# Designing a minibinder against a winged helix-turn-helix regulator

The target was a winged helix-turn-helix transcriptional regulator from Sphingomonadales.

Target sequence: MKPTDLAELKVNATRMAGRLRLMSHPERLLMLCRMDEGEVSVTELVGLTGLSQSAVSQHLALLRDEGVVSIRGEAQTRFYSLSDPIVRGTIHALCDLCEQHCV

Starting binder: DFDIELDDENINKEIVEEFIDDGVDIIREYRKSKGLPSDGEEFEKNARKVLRKIFKALYKLVKKNGAPFSAEEYQESFLILVEIFLILAQ

The two are predicted to dock like this:
Amino acid sequence: MKPTDLAELKVNATRMAGRLRLMSHPERLLMLCRMDEGEVSVTELVGLTGLSQSAVSQHLALLRDEGVVSIRGEAQTRFYSLSDPIVRGTIHALCDLCEQHCV
Amino acid sequence: DFDIELDDENINKEIVEEFIDDGVDIIREYRKSKGLPSDGEEFEKNARKVLRKIFKALYKLVKKNGAPFSAEEYQESFLILVEIFLILAQ
């Protein structure tokens, strides 16, 4: 392991905690779960969450700045999708537990 | 009964059970807010069973991504993960 790898490992630990904090917001988690299923437009997320378009756009900007979601343009529409493996893995692991356990 | 073999210098079974204790408090408050049974032996057994599985999931994520965690980082991330789980369980 090269000397710089240790510093990169510490950044990864901080990044994981930050990813989990991004998920601990009910409307943002709902958006992330939907984006895990496939690409989605801002208009669809507005309908899903019941938030204003500006609130949804603020959440998406945060998620994009943190590298959690990716954007793809097609004609006049922008589509968002989940691209972070930590968030995706967390959603999948916890959804399995929710189906198996009543709390 | 905790069945994960921990290969990490910063945590051991005793430390993880302290994290589980904190998680039980979180689940207790969640169940109180729903008007559900939130104490007693069956509650404790079921809550700890779920919490150990949640920690196992965190541990696998940490090891898969190669980042060493301090005990404090494990605790913080675990408790956040418990909160996420409860949001999903609603």

All structures and binding effects described here were predicted by computation, and none is an experimental finding.

## Helix 2 and the target's C-terminal end

Round 1 made the binder mutation Lys53Ile, and the predicted interaction was preserved. Lys53, in helix 2, had packed against target Leu97 and His101 and hydrogen-bonded to the histidine. Isoleucine kept the packing without the bond, suggesting that the bond was dispensable. The starting design remained the reference, the best design so far and the basis for the next round.

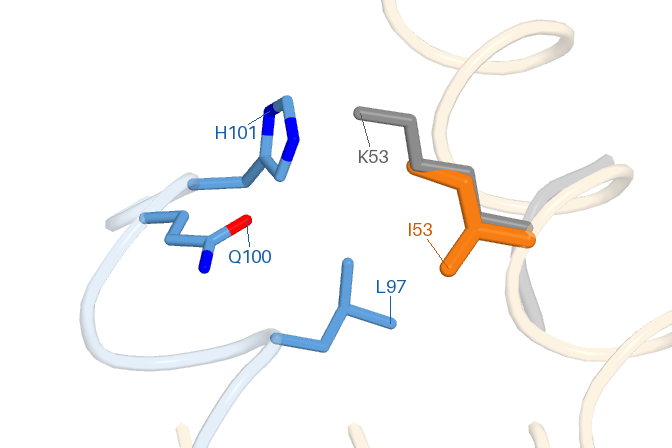
Lys53Ile near target Leu97, Gln100 and His101, with the old side chain gray, the new one orange and target residues blue. Here and below, any dashes link polar atoms that lie close in one sampled model; the discussion ignores those that don't recur across predictions.

Round 2 evaluated Ile54Trp, and the prediction was strongly unfavorable. Ile54 had only grazed target Leu94 and Leu97, whereas tryptophan packed against Leu97. The contacts alone did not explain the setback, though the large ring may have crowded the binder's own helices. The mutation was dropped.

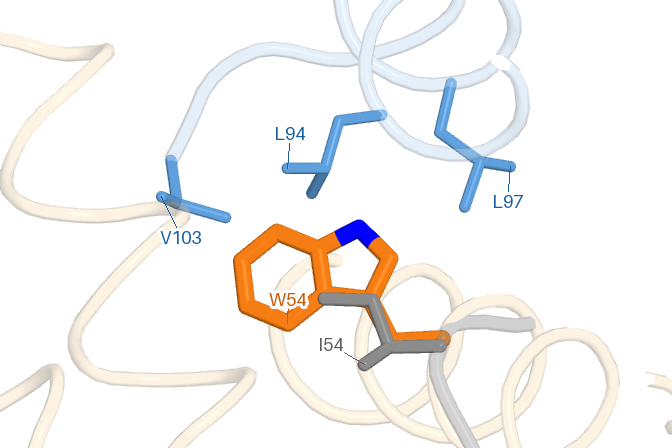
Ile54Trp beside target Leu94, Leu97 and Val103.

## The loop and the hydrophobic face

In round 3, Gly66Lys seemed to help predicted binding. Gly66, in the loop between helices 2 and 3, had no steady target contact. Lys66 formed a hydrogen bond involving backbone with target Asn12, and binder Leu61 and Ala67 gained packing on target Met16. Since glycine is unusually flexible, replacing it may have steadied the loop, a benefit that need not depend on lysine's charge. This design became the reference.

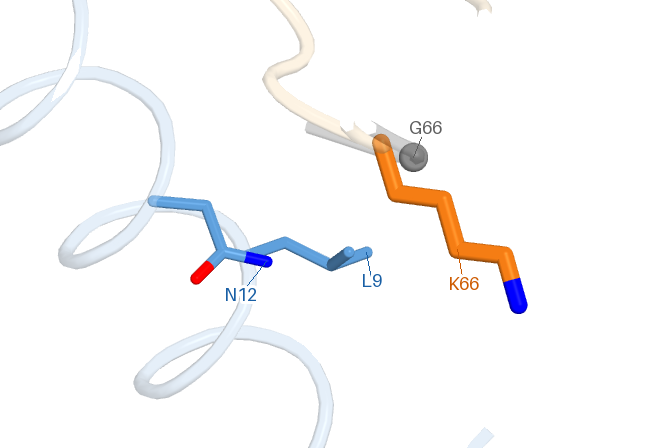
Gly66Lys near target Leu9 and Asn12.

Once Leu88Glu was made in round 4, the modelled interaction was severely undermined. Leu88, in helix 3, had rested against target Leu29, Leu94 and Cys95, and glutamate retained only Leu29. A carboxylate gives up favorable contact with water when it enters such a nonpolar patch, which probably accounted for the loss. Leucine stayed.

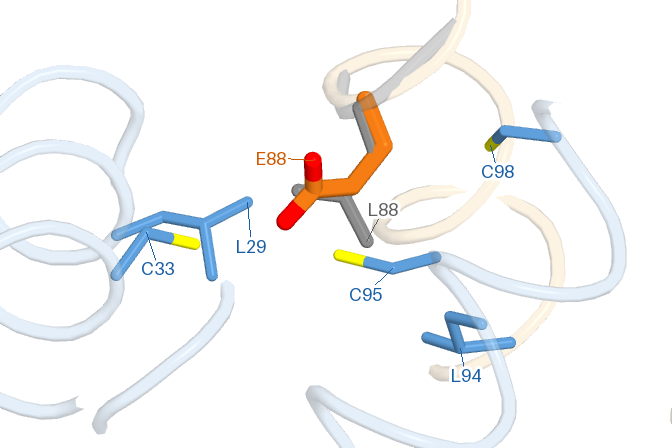
Leu88Glu among target Leu29, Cys33, Leu94, Cys95 and Cys98.

Round 5 tested Val50Thr + Asn65Val, and the computed verdict was unfavorable. Val50 had packed against target His101 and Val103, but the similarly shaped, more polar threonine only brushed His101. Val65 kept asparagine's contact with target Ile86, while the neighboring loop lost its bond to target Asn12 and some packing. Either end of helix 2 could have been responsible, and neither mutation was kept.

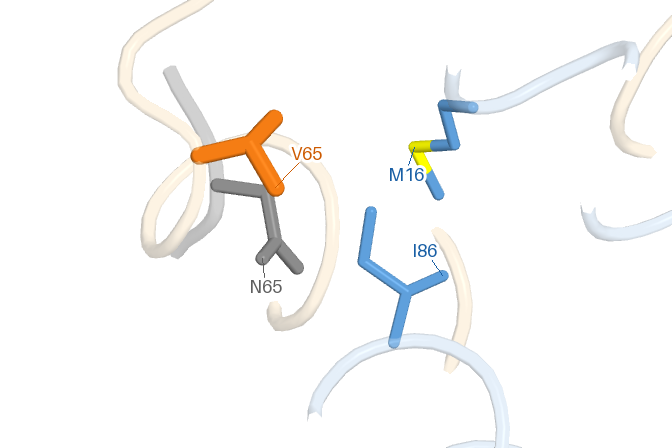
Asn65Val beside target Met16 and Ile86.

## Contacts around target Leu97 and Val103

Arg31Tyr, in round 6, appeared not to matter for predicted binding. From helix 1, Arg31 had packed on the target's terminal Val103 and hydrogen-bonded to its backbone. Tyrosine made no lasting contact, and binder Val50 and Phe85 also let go of Val103. The target's very tip therefore seemed to contribute little. The reference stood.

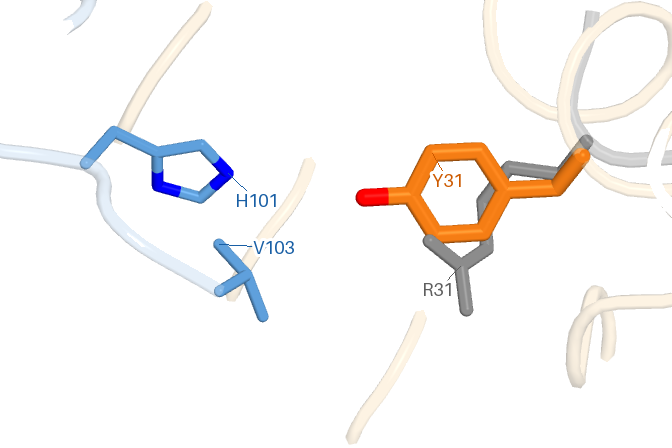
Arg31Tyr near target His101 and Val103.

With Lys53Arg + Ile54Arg in round 7, the predicted interaction was drastically weakened. No reliable bound arrangement emerged, so the new contacts could not be read. Arginine at 53 conserved the charge, whereas at 54 it replaced a hydrophobic side chain near target Leu97 with a long, charged one. That made position 54 the likelier cause, and the pair was discarded.

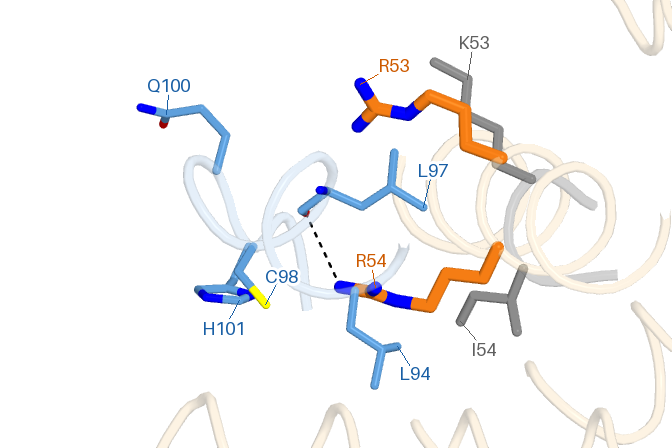
Lys53Arg + Ile54Arg near target Leu94, Leu97, Cys98, Gln100 and His101.

Round 8 assessed Lys53Arg + Leu61Met, and the prediction was neutral. Arg53 packed against target Leu97 and His101 without lysine's hydrogen bond. Met61 kept leucine's contacts with target Met16 and Thr90 but not Gly89. The reference was unchanged, and the tolerance of Arg53 strengthened the case against Ile54Arg in round 7.

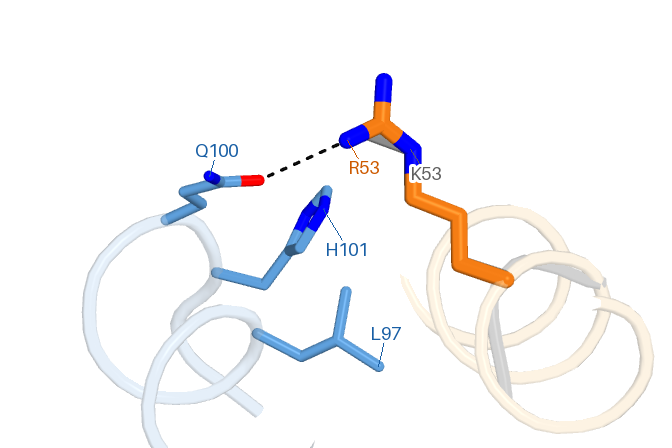
Lys53Arg beside target Leu97, Gln100 and His101.

## Along helix 3

Round 9 introduced Ser77Asn + Phe85Tyr, which seemed to help binding in the model. Ser77 had scarcely reached target Ala17 and Leu20, and the longer asparagine packed against both. Tyr85 kept phenylalanine's contacts with target Leu97, Cys98 and Val103 and added Leu94. Binder Leu81 and Ile84 also gained packing on target Leu94 and Leu20, respectively. Helix 3 apparently sat more snugly, though neither mutation could be credited alone. Both entered the new reference.

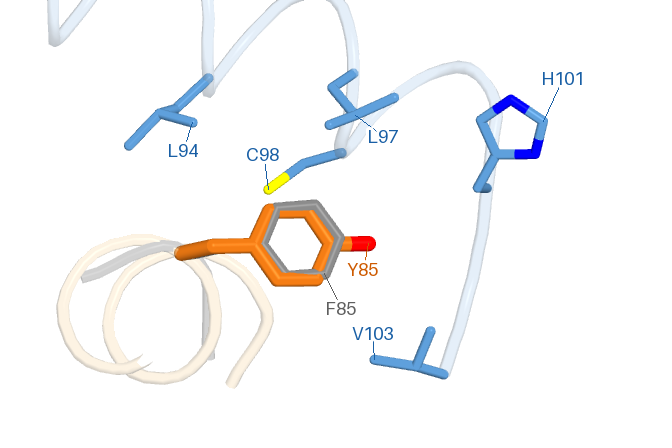
Phe85Tyr among target Leu94, Leu97, Cys98, His101 and Val103.

After Arg31Tyr + Ile87Leu in round 10, the predicted interaction held at the reference's level. Tyr31 again lost arginine's contacts with target Val103. Leu87 gave up target Ser24 but stayed on Pro26 and Leu29, suggesting that either branched hydrophobic shape suited this spot. Neither mutation was adopted.

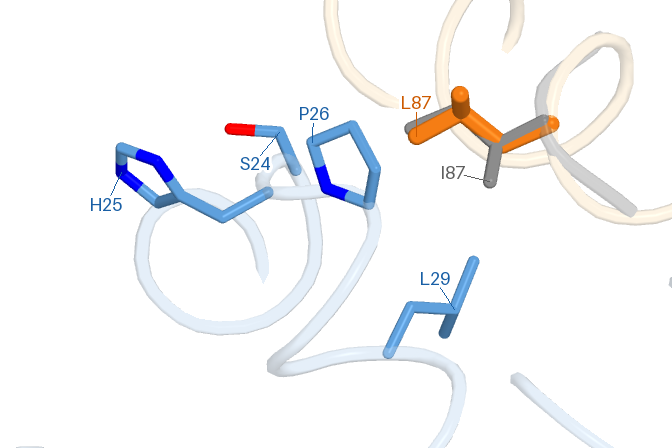
Ile87Leu beside target Ser24, His25, Pro26 and Leu29.

Round 11 examined Leu58Trp + Ile87Lys, and the model's call was unfavorable. Leu58, in helix 2, had made only glancing contact with target Leu20, while tryptophan packed on both Met16 and Leu20. Lys87 kept target Pro26 and Leu29 and lost Ser24, just as the tolerated leucine had. Charge at 87 or bulk at 58 was thus a more plausible cause than that lost contact. The pair was set aside.

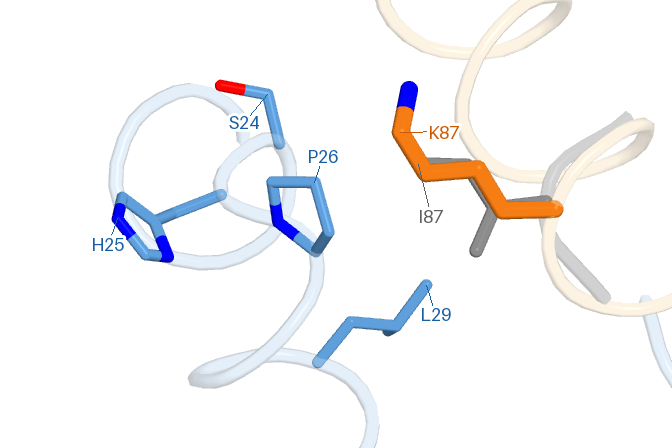
Ile87Lys beside target Ser24, His25, Pro26 and Leu29.

In round 12, Ile54Tyr + Leu88Glu seemed to hurt predicted binding badly. The binder shifted on the target: position 54 traded target Leu97 for Leu94, and position 88 did the reverse while keeping Leu29. Binder Arg31 and Val50 lost their contacts with target Val103 and His101, respectively. Leu88Glu had been very damaging alone, so tyrosine's share was unclear. Both were rejected.

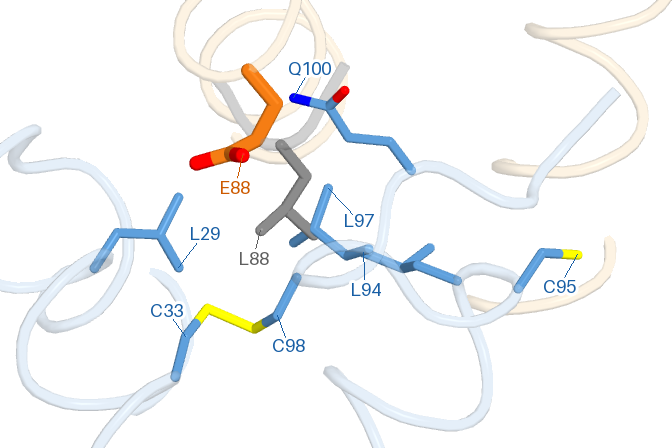
Leu88Glu among target Leu29, Cys33, Leu94, Cys95 and Leu97.

Once Asn77Asp was made in round 13, the computed interaction was greatly weakened. Aspartate has nearly asparagine's shape and still packed on target Ala17 and Leu20, so the likely problem was negative charge against those nonpolar side chains. Farther away, binder Lys66 lost its bond to target Asn12, and Ala67 left target Met16. Asparagine was retained.

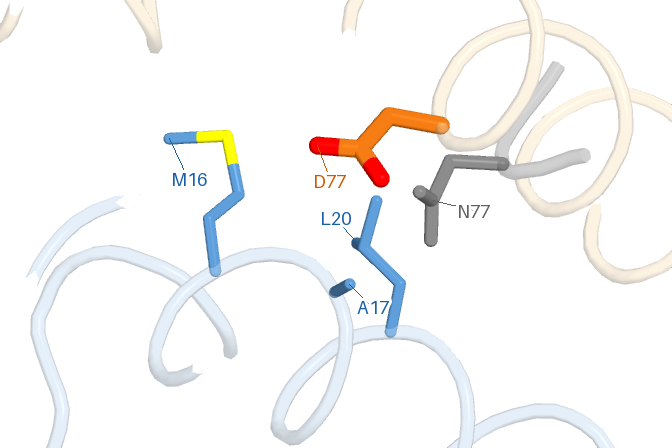
Asn77Asp beside target Met16, Ala17 and Leu20.

## The loop against the target's N-terminal helix

Round 14 evaluated Val62Asn + Ala67Leu, with an unfavorable prediction. Val62 had lightly touched target Met16, and asparagine made no stable contact. Ala67 had lain against target Asn12 and Met16, whereas leucine lay against Asn12 and Ala13. Binder Asn65 also left Met16, and Lys66 lost its hydrogen bond. The larger leucine may have displaced the loop, but the mutations were not separated, and neither was kept.

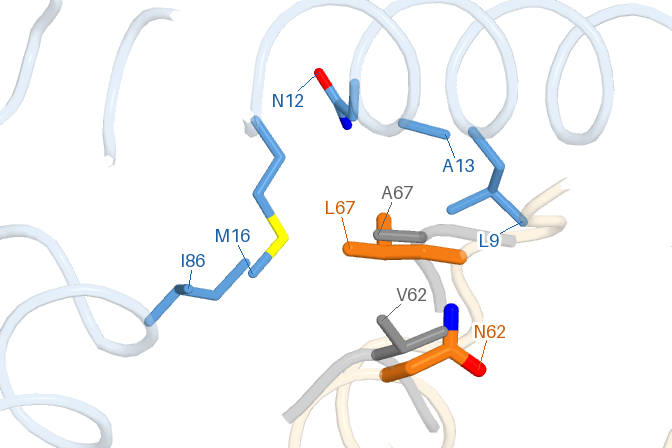
Val62Asn + Ala67Leu near target Leu9, Asn12, Ala13, Met16 and Ile86.

Lys66Arg + Pro68Met, in round 15, appeared to hurt modelled binding. Methionine extended proline's contact with target Leu9 to Leu6 and Lys10. However, Arg66 lacked the bond to target Asn12, and binder Asn65 came away from target Met16 and Ile86. A wider reach apparently did not compensate for disturbing the loop's fit. The reference stayed.

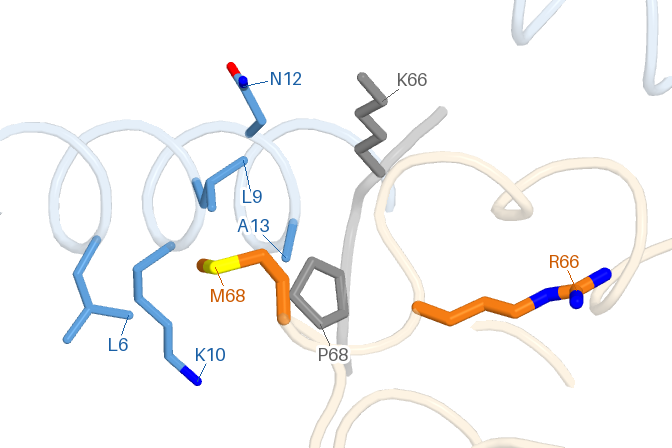
Lys66Arg + Pro68Met near target Leu6, Leu9, Lys10, Asn12 and Ala13.

## The middle of helix 3

With Ile80Gln + Ile84Arg in round 16, the predicted interaction was profoundly undermined. Ile80 had covered target Leu20, and Ile84 had nestled among target Leu20, Met23, Ser24, Leu29 and Leu94. The variant yielded no trustworthy placement on the target. Polar and charged groups probably could not replace this hydrophobic center, although their separate effects were unknown. Both isoleucines remained.

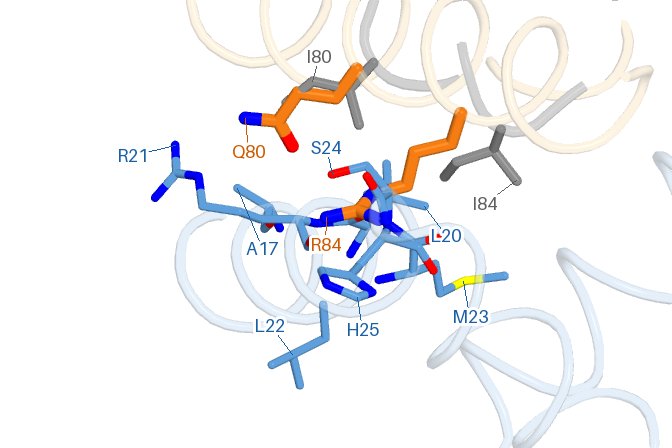
Ile80Gln + Ile84Arg, overlaid on the reference's pose, near target Leu20, Arg21, Met23 and Ser24.

## The loop and its flanking helices

Round 17 tested Asp1Ser + Phe69Leu, and the computed effect was neutral. Position 1 had no steady target contact with either residue. Leu69 packed on target Ala13 and Met16 as phenylalanine had, suggesting that an aromatic ring was unnecessary there. The reference was not replaced.

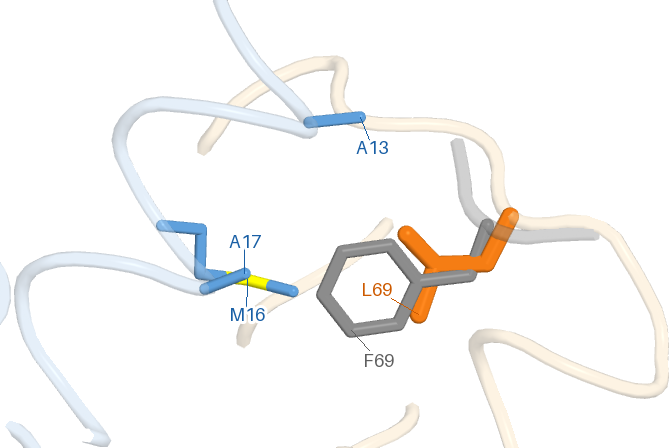
Phe69Leu beside target Ala13, Met16 and Ala17.

In round 18, Pro68Asp + Tyr85Phe seemed to make no difference to predicted binding. Asp68 kept the packing on target Leu9, added a backbone-to-backbone hydrogen bond with it, and formed a salt bridge with target Lys10. Phe85 made the same contacts as tyrosine. This hinted that Ser77Asn had mattered more in round 9, although gains at 68 could have masked a loss at 85. Neither mutation was carried forward.

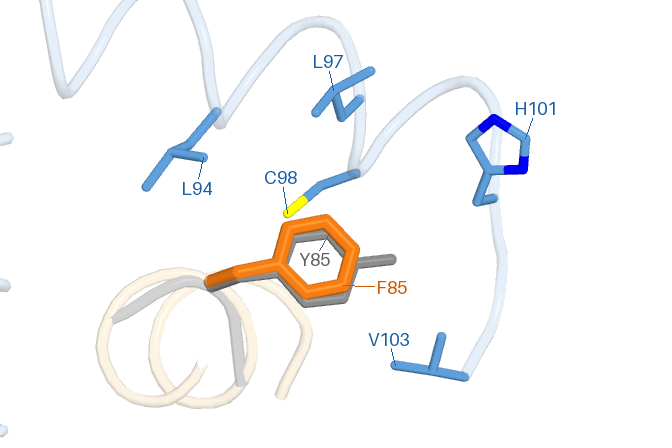
Tyr85Phe among target Leu94, Leu97, Cys98, His101 and Val103.

When Leu61Met was made alone in round 19, the modelled interaction was preserved. Leucine had packed on target Gly89 and Thr90, and methionine packed on Met16 and Thr90. As in round 8, one hydrophobic side chain seemed to substitute for the other, and the reference was kept.

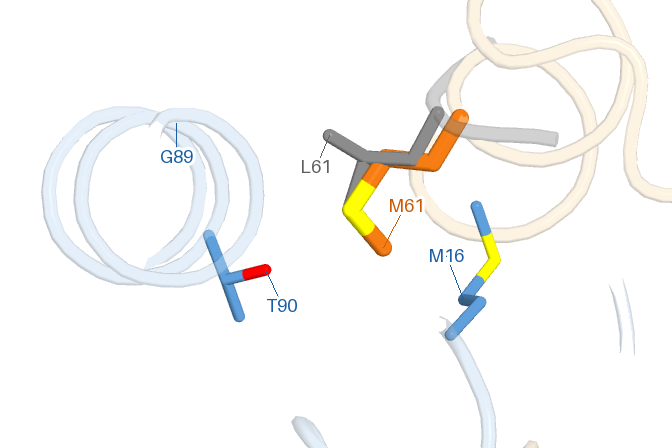
Leu61Met near target Met16, Gly89 and Thr90.

## What the target wants from a binder

The best design was the round 9 reference, carrying Gly66Lys + Ser77Asn + Phe85Tyr. It was predicted to bind far better than the starting design, with a confidently modelled interface.

Final binder: DFDIELDDENINKEIVEEFIDDGVDIIREYRKSKGLPSDGEEFEKNARKVLRKIFKALYKLVKKNKAPFSAEEYQENFLILVEIYLILAQ

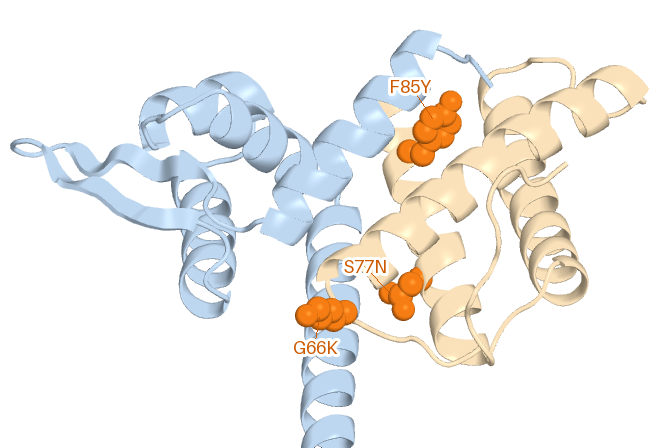
The final complex, with the target pale blue, the binder pale orange and side chains that differ from the start as orange spheres.

The predictions favored a largely hydrophobic helix 3, with binder Ile80, Leu81, Ile84 and Leu88 covering target Leu20, Met23, Leu29 and Leu94. Position 85 suited tyrosine or phenylalanine against target Leu97 and Cys98, and position 87 suited isoleucine or leucine. Position 77 favored neutral asparagine against target Ala17 and Leu20.

In the loop, the preferred designs had Lys66 bonded to target Asn12, a small Ala67, and a hydrophobic residue at 69 against target Met16. Helix 2 fared best with Val50 and Ile54 left in place, while positions 53 and 61, like position 31 in helix 1, tolerated the replacements tried.

The clearest predicted liabilities were negative charge at 77 or 88, tryptophan and probably arginine at 54, and polar or charged replacements at 80 and 84 together. Extra contacts from larger side chains did not reliably help, and the one modelled benefit of charge pairing, the salt bridge from position 68, came with no overall gain.